User: The target is an endonuclease from Bacteroidota.
Target sequence: MGKNGYVYIVSNTHRTMFYIGVTSDLESRAYQHENGLMKGFSKKYNCVDLIYYEVFNHIEPAIAREKVLKKWKREWKERIILEMNPEMRRLNDEVFRFN
Starting binder sequence: SEEKEVIEKLKEILEKIEEKGYKIGEFVEDIYEIRYYVIIKGGFNDKIYDILAFMLNVPSMADDEDDEDYKLSKEDVDFMLEVLDKL

Here is the predicted structure of the unmutated complex.
């Protein structure tokens, strides 16, 4: 089974909330964050901007990383995000395209 | 079906969370195991992924002071149960 695992972070417009997830298909999951149930929950986070991801050869190390990241302080999460994505730009278009 | 089994298990977890004052901490590992199964197997309805992801992110969205005793709102539990009933 050759599926990659991805740990990812999505955020709201003001970047005040970080939502950490894991998937085997980053493109589909990013699309679903914009178009799925997340806007229907009572806490209206509207976390649809993909701002960070890490790639793993298997899902298990991605899950382990996710559990670590979820325990991190906000400043630590911000540091790794800014290393990859200094402006915290939406990366959604990059994962929707092969280019 | 496998999807039907996951749906029923999620309903059972949500009902138990409701019975226990909406505290989710006791069930976090069970929810992780279900998500692992769903991810590895693939082919599940996307709404199941959203429900699993929401429940596992409640701690990171909270104000923090309550560490492991975070709660789901009644509204969100009802919403998730309603979604699951329609699948």
């Amino acid at each position: 089974m050759g599926k990659n695992g991805y740990v990812y972070i999505v955020s709201n417009t003001h970047r005040t909330m970080f939502y950490i997830g894991v998937t085997s298909d980053l493109e589909s999951r990013a699309y679903q964050h914009e178009n799925g149930l997340m806007k229907g929950f009572s806490k209206k986070y509207n976390c649809v901007d993909l701002i960070y991801y890490e790639v793993f050869n298997h899902i298990e190390p991605a899950i382990a990383r996710e559990k670590v990241l979820k325990k991190w302080k906000r400043e630590w999460k911000e540091r790794i995000i800014l290393e990859m994505n200094p402006e915290m730009r939406r990366l959604n278009d990059e994962v929707f395209r092969f280019n | 079906s496998e999807e039907k089994e996951v749906i029923e298990k999620l309903k059972e977890i949500l009902e138990k969370i409701e019975e226990k004052g909406y505290k989710i901490g006791e069930f976090v590992e069970d929810i992780y195991e279900i998500r692992y199964y769903v991810i590895i197997k693939g082919g599940f309805n996307d709404k199941i992924y959203d429900i699993l992801a929401f429940m596992l992110n409640v701690p990171s969205m909270a104000d923090d002071e309550d560490d492991e005793d975070y709660k789901l709102s009644k509204e969100d539990v009802d919403f998730m149960l309603e979604v699951l009933d329609k699948l």
The complexes and the binding outcomes discussed here all come from computer prediction, not from laboratory measurement. The first candidate carries the replacement phenylalanine 54 to tryptophan, in the binder's helix 3. Does it disrupt the binder's association with the target?

Model: Phe54 lies against the target's Phe41, a loop residue, while its backbone hydrogen-bonds to the target's Tyr19. Yes, association is predicted to be disrupted, and Trp54 has no reliably predicted placement. Tryptophan's extra bulk may be hard to fit here. The working design keeps Phe54.

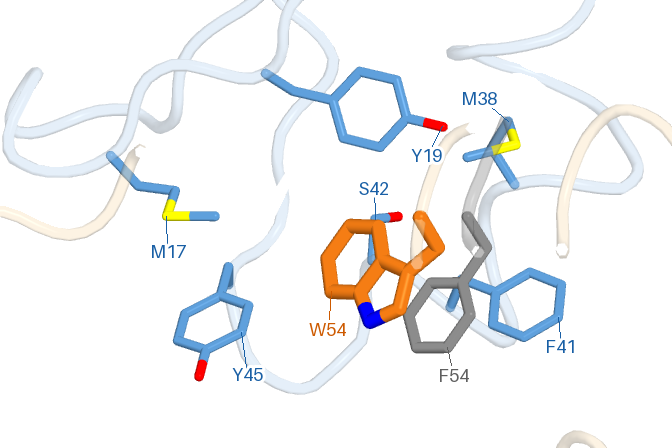
Phenylalanine 54 to tryptophan, with the old side chain gray, the new one orange and target residues including Tyr19 and Phe41 blue. The close-ups each come from a single predicted structure, whose polar contacts are dashed; a bond that most other predictions lack is treated as absent in the text.

User: Next is glutamate 75 to tyrosine, in helix 4. Might this variant be expected to bind the target more poorly?

Model: Glu75 rests on the target's Ser42. No; predicted binding is similar. Tyr75 touches Phe41 as well as Ser42, and its side chain hydrogen-bonds to the backbone of Gly40. Meanwhile, the binder's Ser73 loses its hydrogen bond to Ser42, which may offset the gain. Glu75 stays.

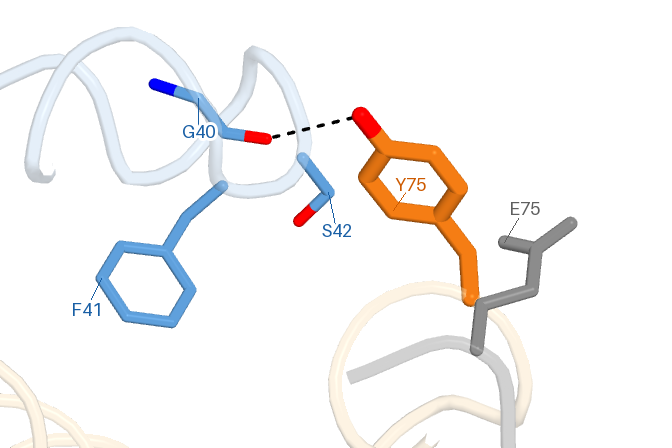
Glutamate 75 to tyrosine, beside the target's Gly40, Phe41 and Ser42.

User: Now alanine 53 to serine, in helix 3. How does that candidate fare against the target compared with the working design?

Model: Ala53 packs against the target's Tyr19 and hydrogen-bonds to it through its backbone. The serine variant is predicted to fare better, so Ser53 is carried forward. Its side chain now makes the hydrogen bond to Tyr19. Nearby, the binder's Tyr49 gains a hydrogen bond to the backbone of the target's Val22 and contact with Arg29, though Ile39 lets go of Val22. A small polar side chain probably suits this spot beside a tyrosine.

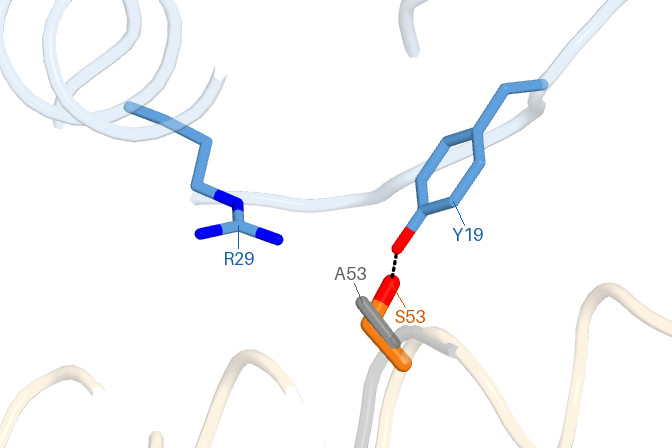
Alanine 53 to serine, with the target's Tyr19 and Arg29.

User: With Ser53 in place, take phenylalanine 54 to isoleucine. Does this replacement disrupt association?

Model: Phe54 still covers the target's Phe41. No, association is predicted to be essentially unaffected. Ile54 reaches Met38, Phe41 and Tyr45, but Ser53 loses its hydrogen bond to Tyr19. A smaller greasy side chain seems able to stand in for the aromatic one. Phe54 remains in the working design.

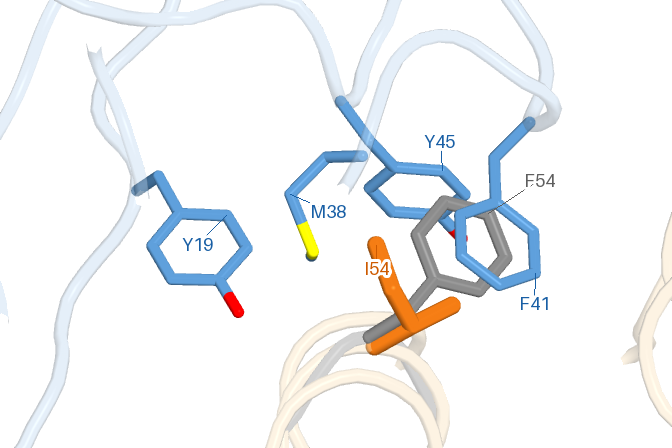
Phenylalanine 54 to isoleucine, near the target's Tyr19, Met38, Phe41 and Tyr45.

User: What about tyrosine 32 to glycine, in helix 2? Might it be expected to bind more poorly?

Model: Tyr32 lies along the target's Lys67, a helix residue. Yes, poorer binding is predicted. Gly32 has no side chain to cover Lys67, and the binder's Tyr36 also loses its contacts with Glu60. Ile39 and Ile40 shift to touch Ile63 and Glu60, apparently without making up the difference. Tyr32 stays.

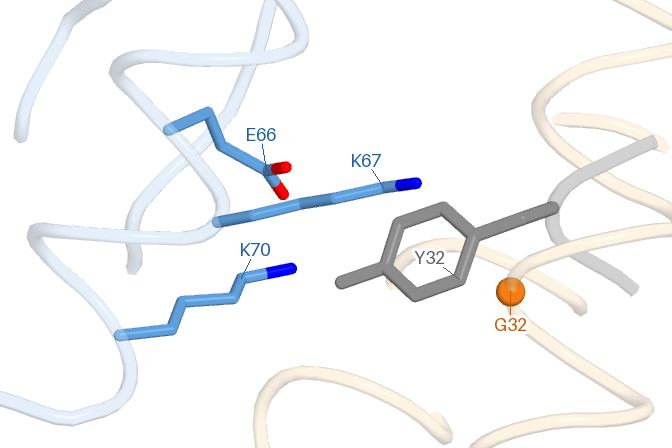
Tyrosine 32 to glycine, facing the target's Glu66, Lys67 and Lys70.

User: Back to helix 4, with glutamate 75 to aspartate. How does this candidate compare with the working design?

Model: In the current model, Glu75 has no lasting contact with the target. The variant is predicted to fare about equally. Asp75 makes no lasting contact either, and it keeps the negative charge, so little changes. Glu75 is kept.

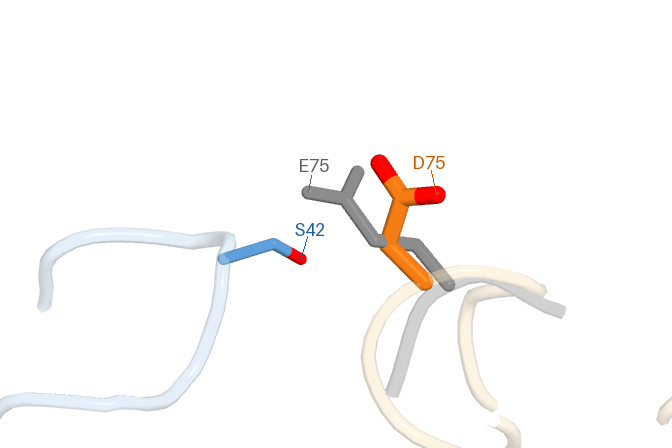
Glutamate 75 to aspartate, shown with the target's Ser42.

User: Consider tyrosine 49 to glutamate, in helix 3. Does it disrupt association?

Model: Tyr49 packs on the target's Arg29 and its side chain hydrogen-bonds to the backbone of Val22. Yes, association is predicted to be disrupted. Glu49 touches Val22 but loses Arg29 and sits near the target's Glu66, where two negative charges probably repel. The binder's Asp46 and Asp50 also lose hydrogen bonds to Gln32. Tyr49 remains.

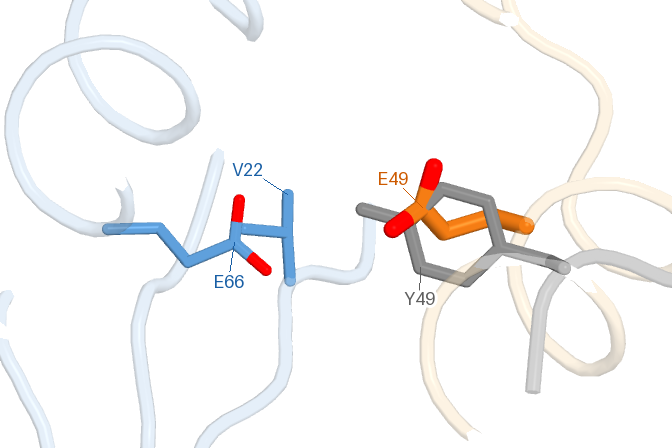
Tyrosine 49 to glutamate, with the target's Val22 and Glu66.

User: Another replacement at position 54 is phenylalanine to proline. Might that variant be expected to bind more poorly?

Model: Phe54 is the residue resting on the target's Phe41. Yes, much poorer binding is predicted, with no dependable placement for Pro54. Proline is a poor fit for the middle of a helix, so the helix itself may suffer. Phe54 stays.

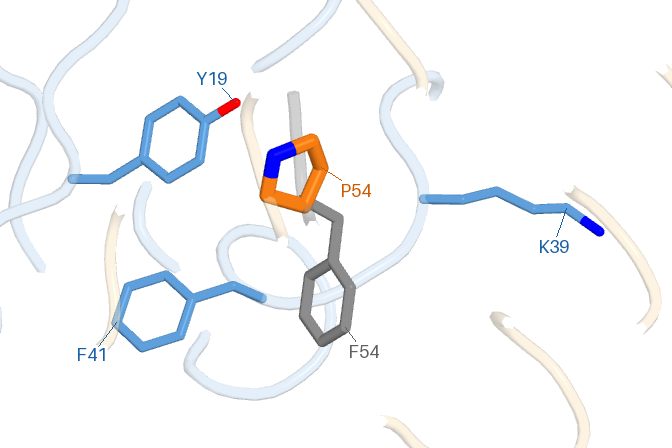
Phenylalanine 54 to proline, near the target's Tyr19, Lys39 and Phe41.

User: Next, asparagine 57 to glutamate, also in helix 3. How does it fare?

Model: Asn57 packs on the target's Tyr19, and its side chain hydrogen-bonds to the backbone of Ile20, the next residue in the same strand. The glutamate variant is predicted to fare far worse, and Glu57 cannot be placed with confidence. A longer, charged side chain probably doesn't suit a spot that holds a compact, neutral one. Asn57 is retained.

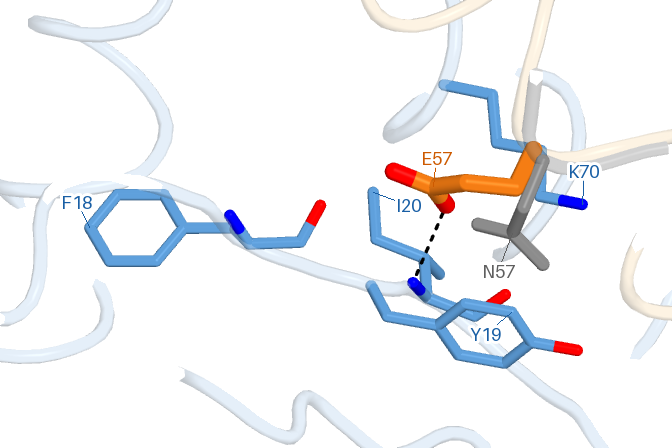
Asparagine 57 to glutamate, among the target's Phe18, Tyr19, Ile20 and Lys70.

User: Then serine 60 to valine, about one turn further along helix 3. Does this replacement disrupt association?

Model: Ser60 makes only marginal contact with the target's Phe18 and Lys77. No, association is predicted to be strongly promoted, and Val60 joins the working design. It packs on Ile20 and Lys70, and the greasy match with Ile20 likely helps. This comes even though the binder's Tyr36 loses its contacts with Glu60.

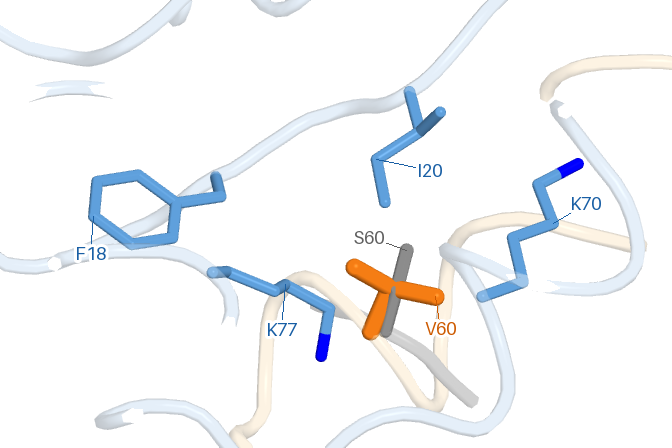
Serine 60 to valine, with the target's Phe18, Ile20, Lys70 and Lys77.

User: One candidate combines arginine 35 to histidine, aspartate 50 to glutamate and serine 53 to valine. Might it be expected to bind more poorly?

Model: Arg35 forms a salt bridge with the target's Glu66, Asp50 forms one with Arg29 and packs on Leu37, and Ser53 hydrogen-bonds to Tyr19. Yes, much poorer binding is predicted. His35 scarcely meets Glu66, Glu50 loses Arg29 while holding on to Leu37, and Val53 turns to His33. Losing two charge pairs and a hydrogen bond is a plausible cause, but the three replacements can't be judged separately. None is kept.

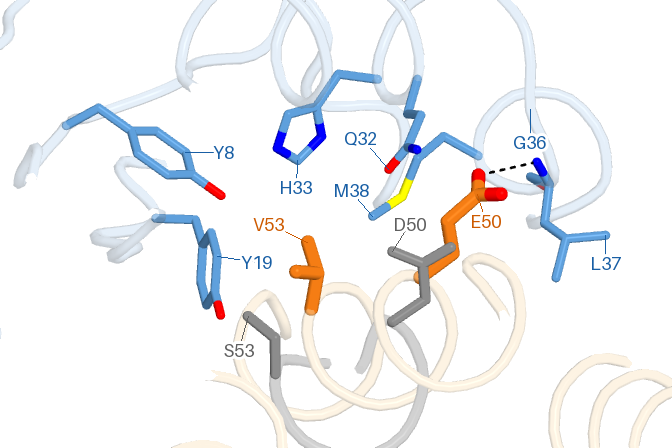
Aspartate 50 to glutamate and serine 53 to valine, near target residues including Tyr19, Gln32, His33 and Leu37.

User: In helix 4, try phenylalanine 79 to tyrosine. How does it compare with the working design?

Model: Phe79 packs on the target's Leu37, Gly40 and Phe41. The tyrosine variant is predicted to fare worse, yet Tyr79 touches the same three residues, so the contacts don't explain the drop. The added hydroxyl may be unwelcome in largely greasy surroundings. Phe79 stays.

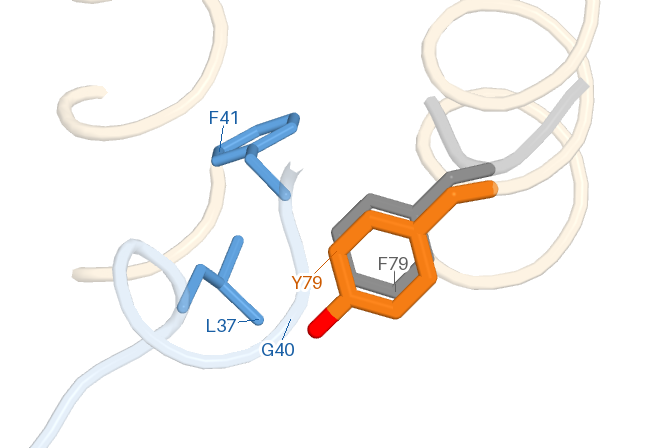
Phenylalanine 79 to tyrosine, against the target's Leu37, Gly40 and Phe41.

User: A further candidate has phenylalanine 79 to tyrosine together with aspartate 46 to glutamate and valine 83 to threonine. Does this set disrupt association?

Model: Asp46 hydrogen-bonds to the target's Gln32, Phe79 covers Leu37, Gly40 and Phe41, and Val83 touches Leu37. Yes, association is predicted to be severely disrupted. Glu46 keeps its contacts, but Tyr79 and Thr83 both lose Leu37, and this thinner greasy contact may matter. Tyr79 alone is already predicted to be harmful; the shares of the other two remain unknown. All three are dropped.

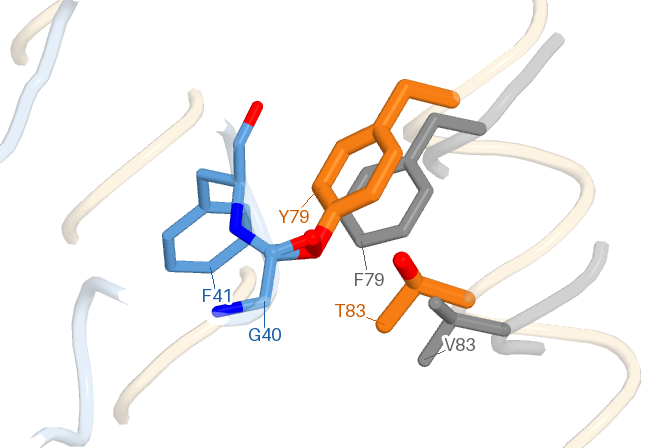
Phenylalanine 79 to tyrosine and valine 83 to threonine, with the target's Gly40 and Phe41.

User: Now isoleucine 40 to asparagine, tyrosine 49 to arginine and aspartate 76 to glutamate, all together. Might this variant be expected to bind more poorly?

Model: Ile40 packs on the target's Glu60. Tyr49 touches Arg29 and hydrogen-bonds to Val22's backbone, and Asp76 packs on Phe41 and hydrogen-bonds to Ser42's backbone. Yes, far poorer binding is predicted, with no trustworthy placement for any of the new residues. Arg49 could repel the target's Arg29, but the trio can't be untangled. The working design is unchanged.

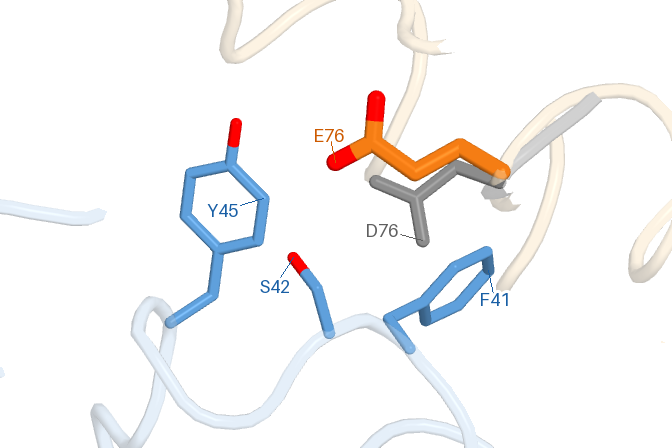
Aspartate 76 to glutamate, by the target's Phe41, Ser42 and Tyr45.

User: Another trio is valine 28 to leucine, tyrosine 49 to phenylalanine and glutamate 65 to leucine. How does it fare?

Model: Val28 and Glu65 have no lasting contact with the target, while Tyr49 has the Arg29 and Val22 contacts just described. The trio is predicted to fare better, and all three replacements are carried forward. Leu65 now packs on the target's Met17, a greasy pairing that may help. Phe49 keeps Arg29 but gives up the hydrogen bond to Val22, and Leu28 still touches nothing on the target. Which replacement deserves the credit is unresolved.

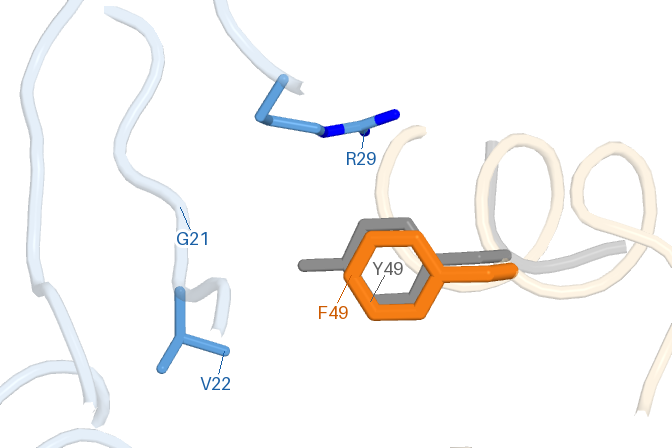
Tyrosine 49 to phenylalanine, with the target's Gly21, Val22 and Arg29.

User: From there, aspartate 50 to asparagine. Does it disrupt association?

Model: Asp50 has its salt bridge with the target's Arg29 and packs on Leu37 and Met38. No, association is predicted to be about unchanged. Asn50 hydrogen-bonds to Arg29 but loses the other two contacts. The binder's Tyr36 regains Glu60, which may compensate. Asp50 stays.

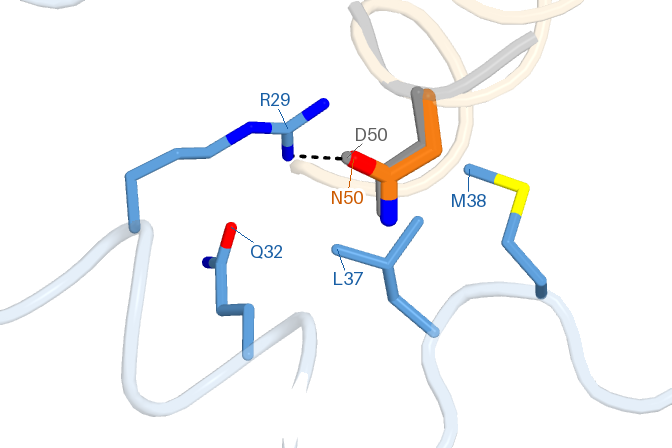
Aspartate 50 to asparagine, near the target's Arg29, Gln32, Leu37 and Met38.

User: And methionine 61 to alanine, in helix 3? Might it be expected to bind more poorly?

Model: Met61 packs on the target's Met17 and Tyr45. Yes, much poorer binding is predicted. Ala61 hardly reaches Met17 and misses Tyr45, and the binder's Asp64 loses Met17 too. Alanine is probably too short to fill the space. Met61 stays.

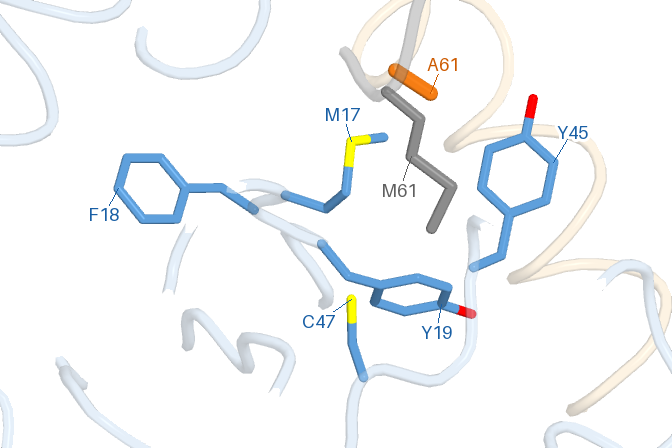
Methionine 61 to alanine, with target residues including Met17, Tyr19 and Tyr45.

User: Which design is best overall, then?

Model: It is the working design with five replacements: valine 28 to leucine, tyrosine 49 to phenylalanine, alanine 53 to serine, serine 60 to valine and glutamate 65 to leucine. It is predicted to bind far better than the starting design.
Final binder sequence: SEEKEVIEKLKEILEKIEEKGYKIGEFLEDIYEIRYYVIIKGGFNDKIFDILSFMLNVPVMADDLDDEDYKLSKEDVDFMLEVLDKL

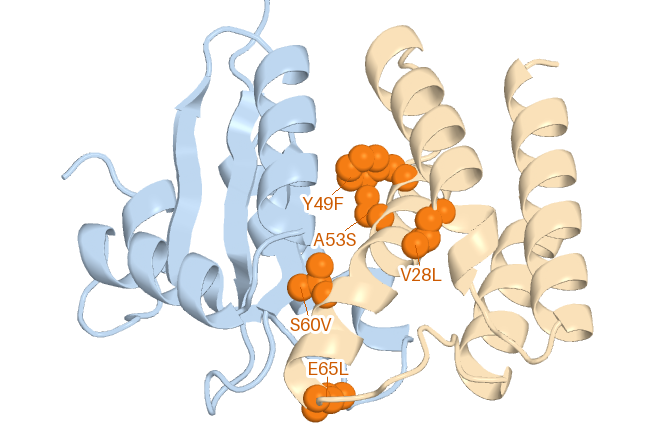
The whole final complex, with the target pale blue, the binder pale orange and the side chains that differ from the start as orange spheres.

User: What does this target want from a binder?

Model: The predictions favor a helix 3 that lays mostly greasy side chains over the target's strand and loops. Position 60 wants a greasy residue such as valine, and position 61 a long one such as methionine. Position 54 accepts phenylalanine or isoleucine, but not tryptophan or proline. Compact polar residues suit two places beside Tyr19: serine at 53 and asparagine at 57, where glutamate is strongly disfavored.

Near the target's Arg29, position 50 works with aspartate or asparagine. Position 49 favors an aromatic residue over glutamate; arginine there appears only in a trio predicted to fare far worse. Leucine at 65 looks promising, but it was only tested alongside two other replacements.

On the flanking helices, tyrosine at 32 should stay to cover Lys67, and phenylalanine at 79 is preferred to tyrosine over Leu37, Gly40 and Phe41. Arg35, facing Glu66, is worth keeping, though the evidence comes from a combined change. Position 75 is tolerant, so it offers little to gain. Above all, the predictions advise against trimming side chains that fill the interface, putting proline within helix 3, or placing a negative charge near Glu66.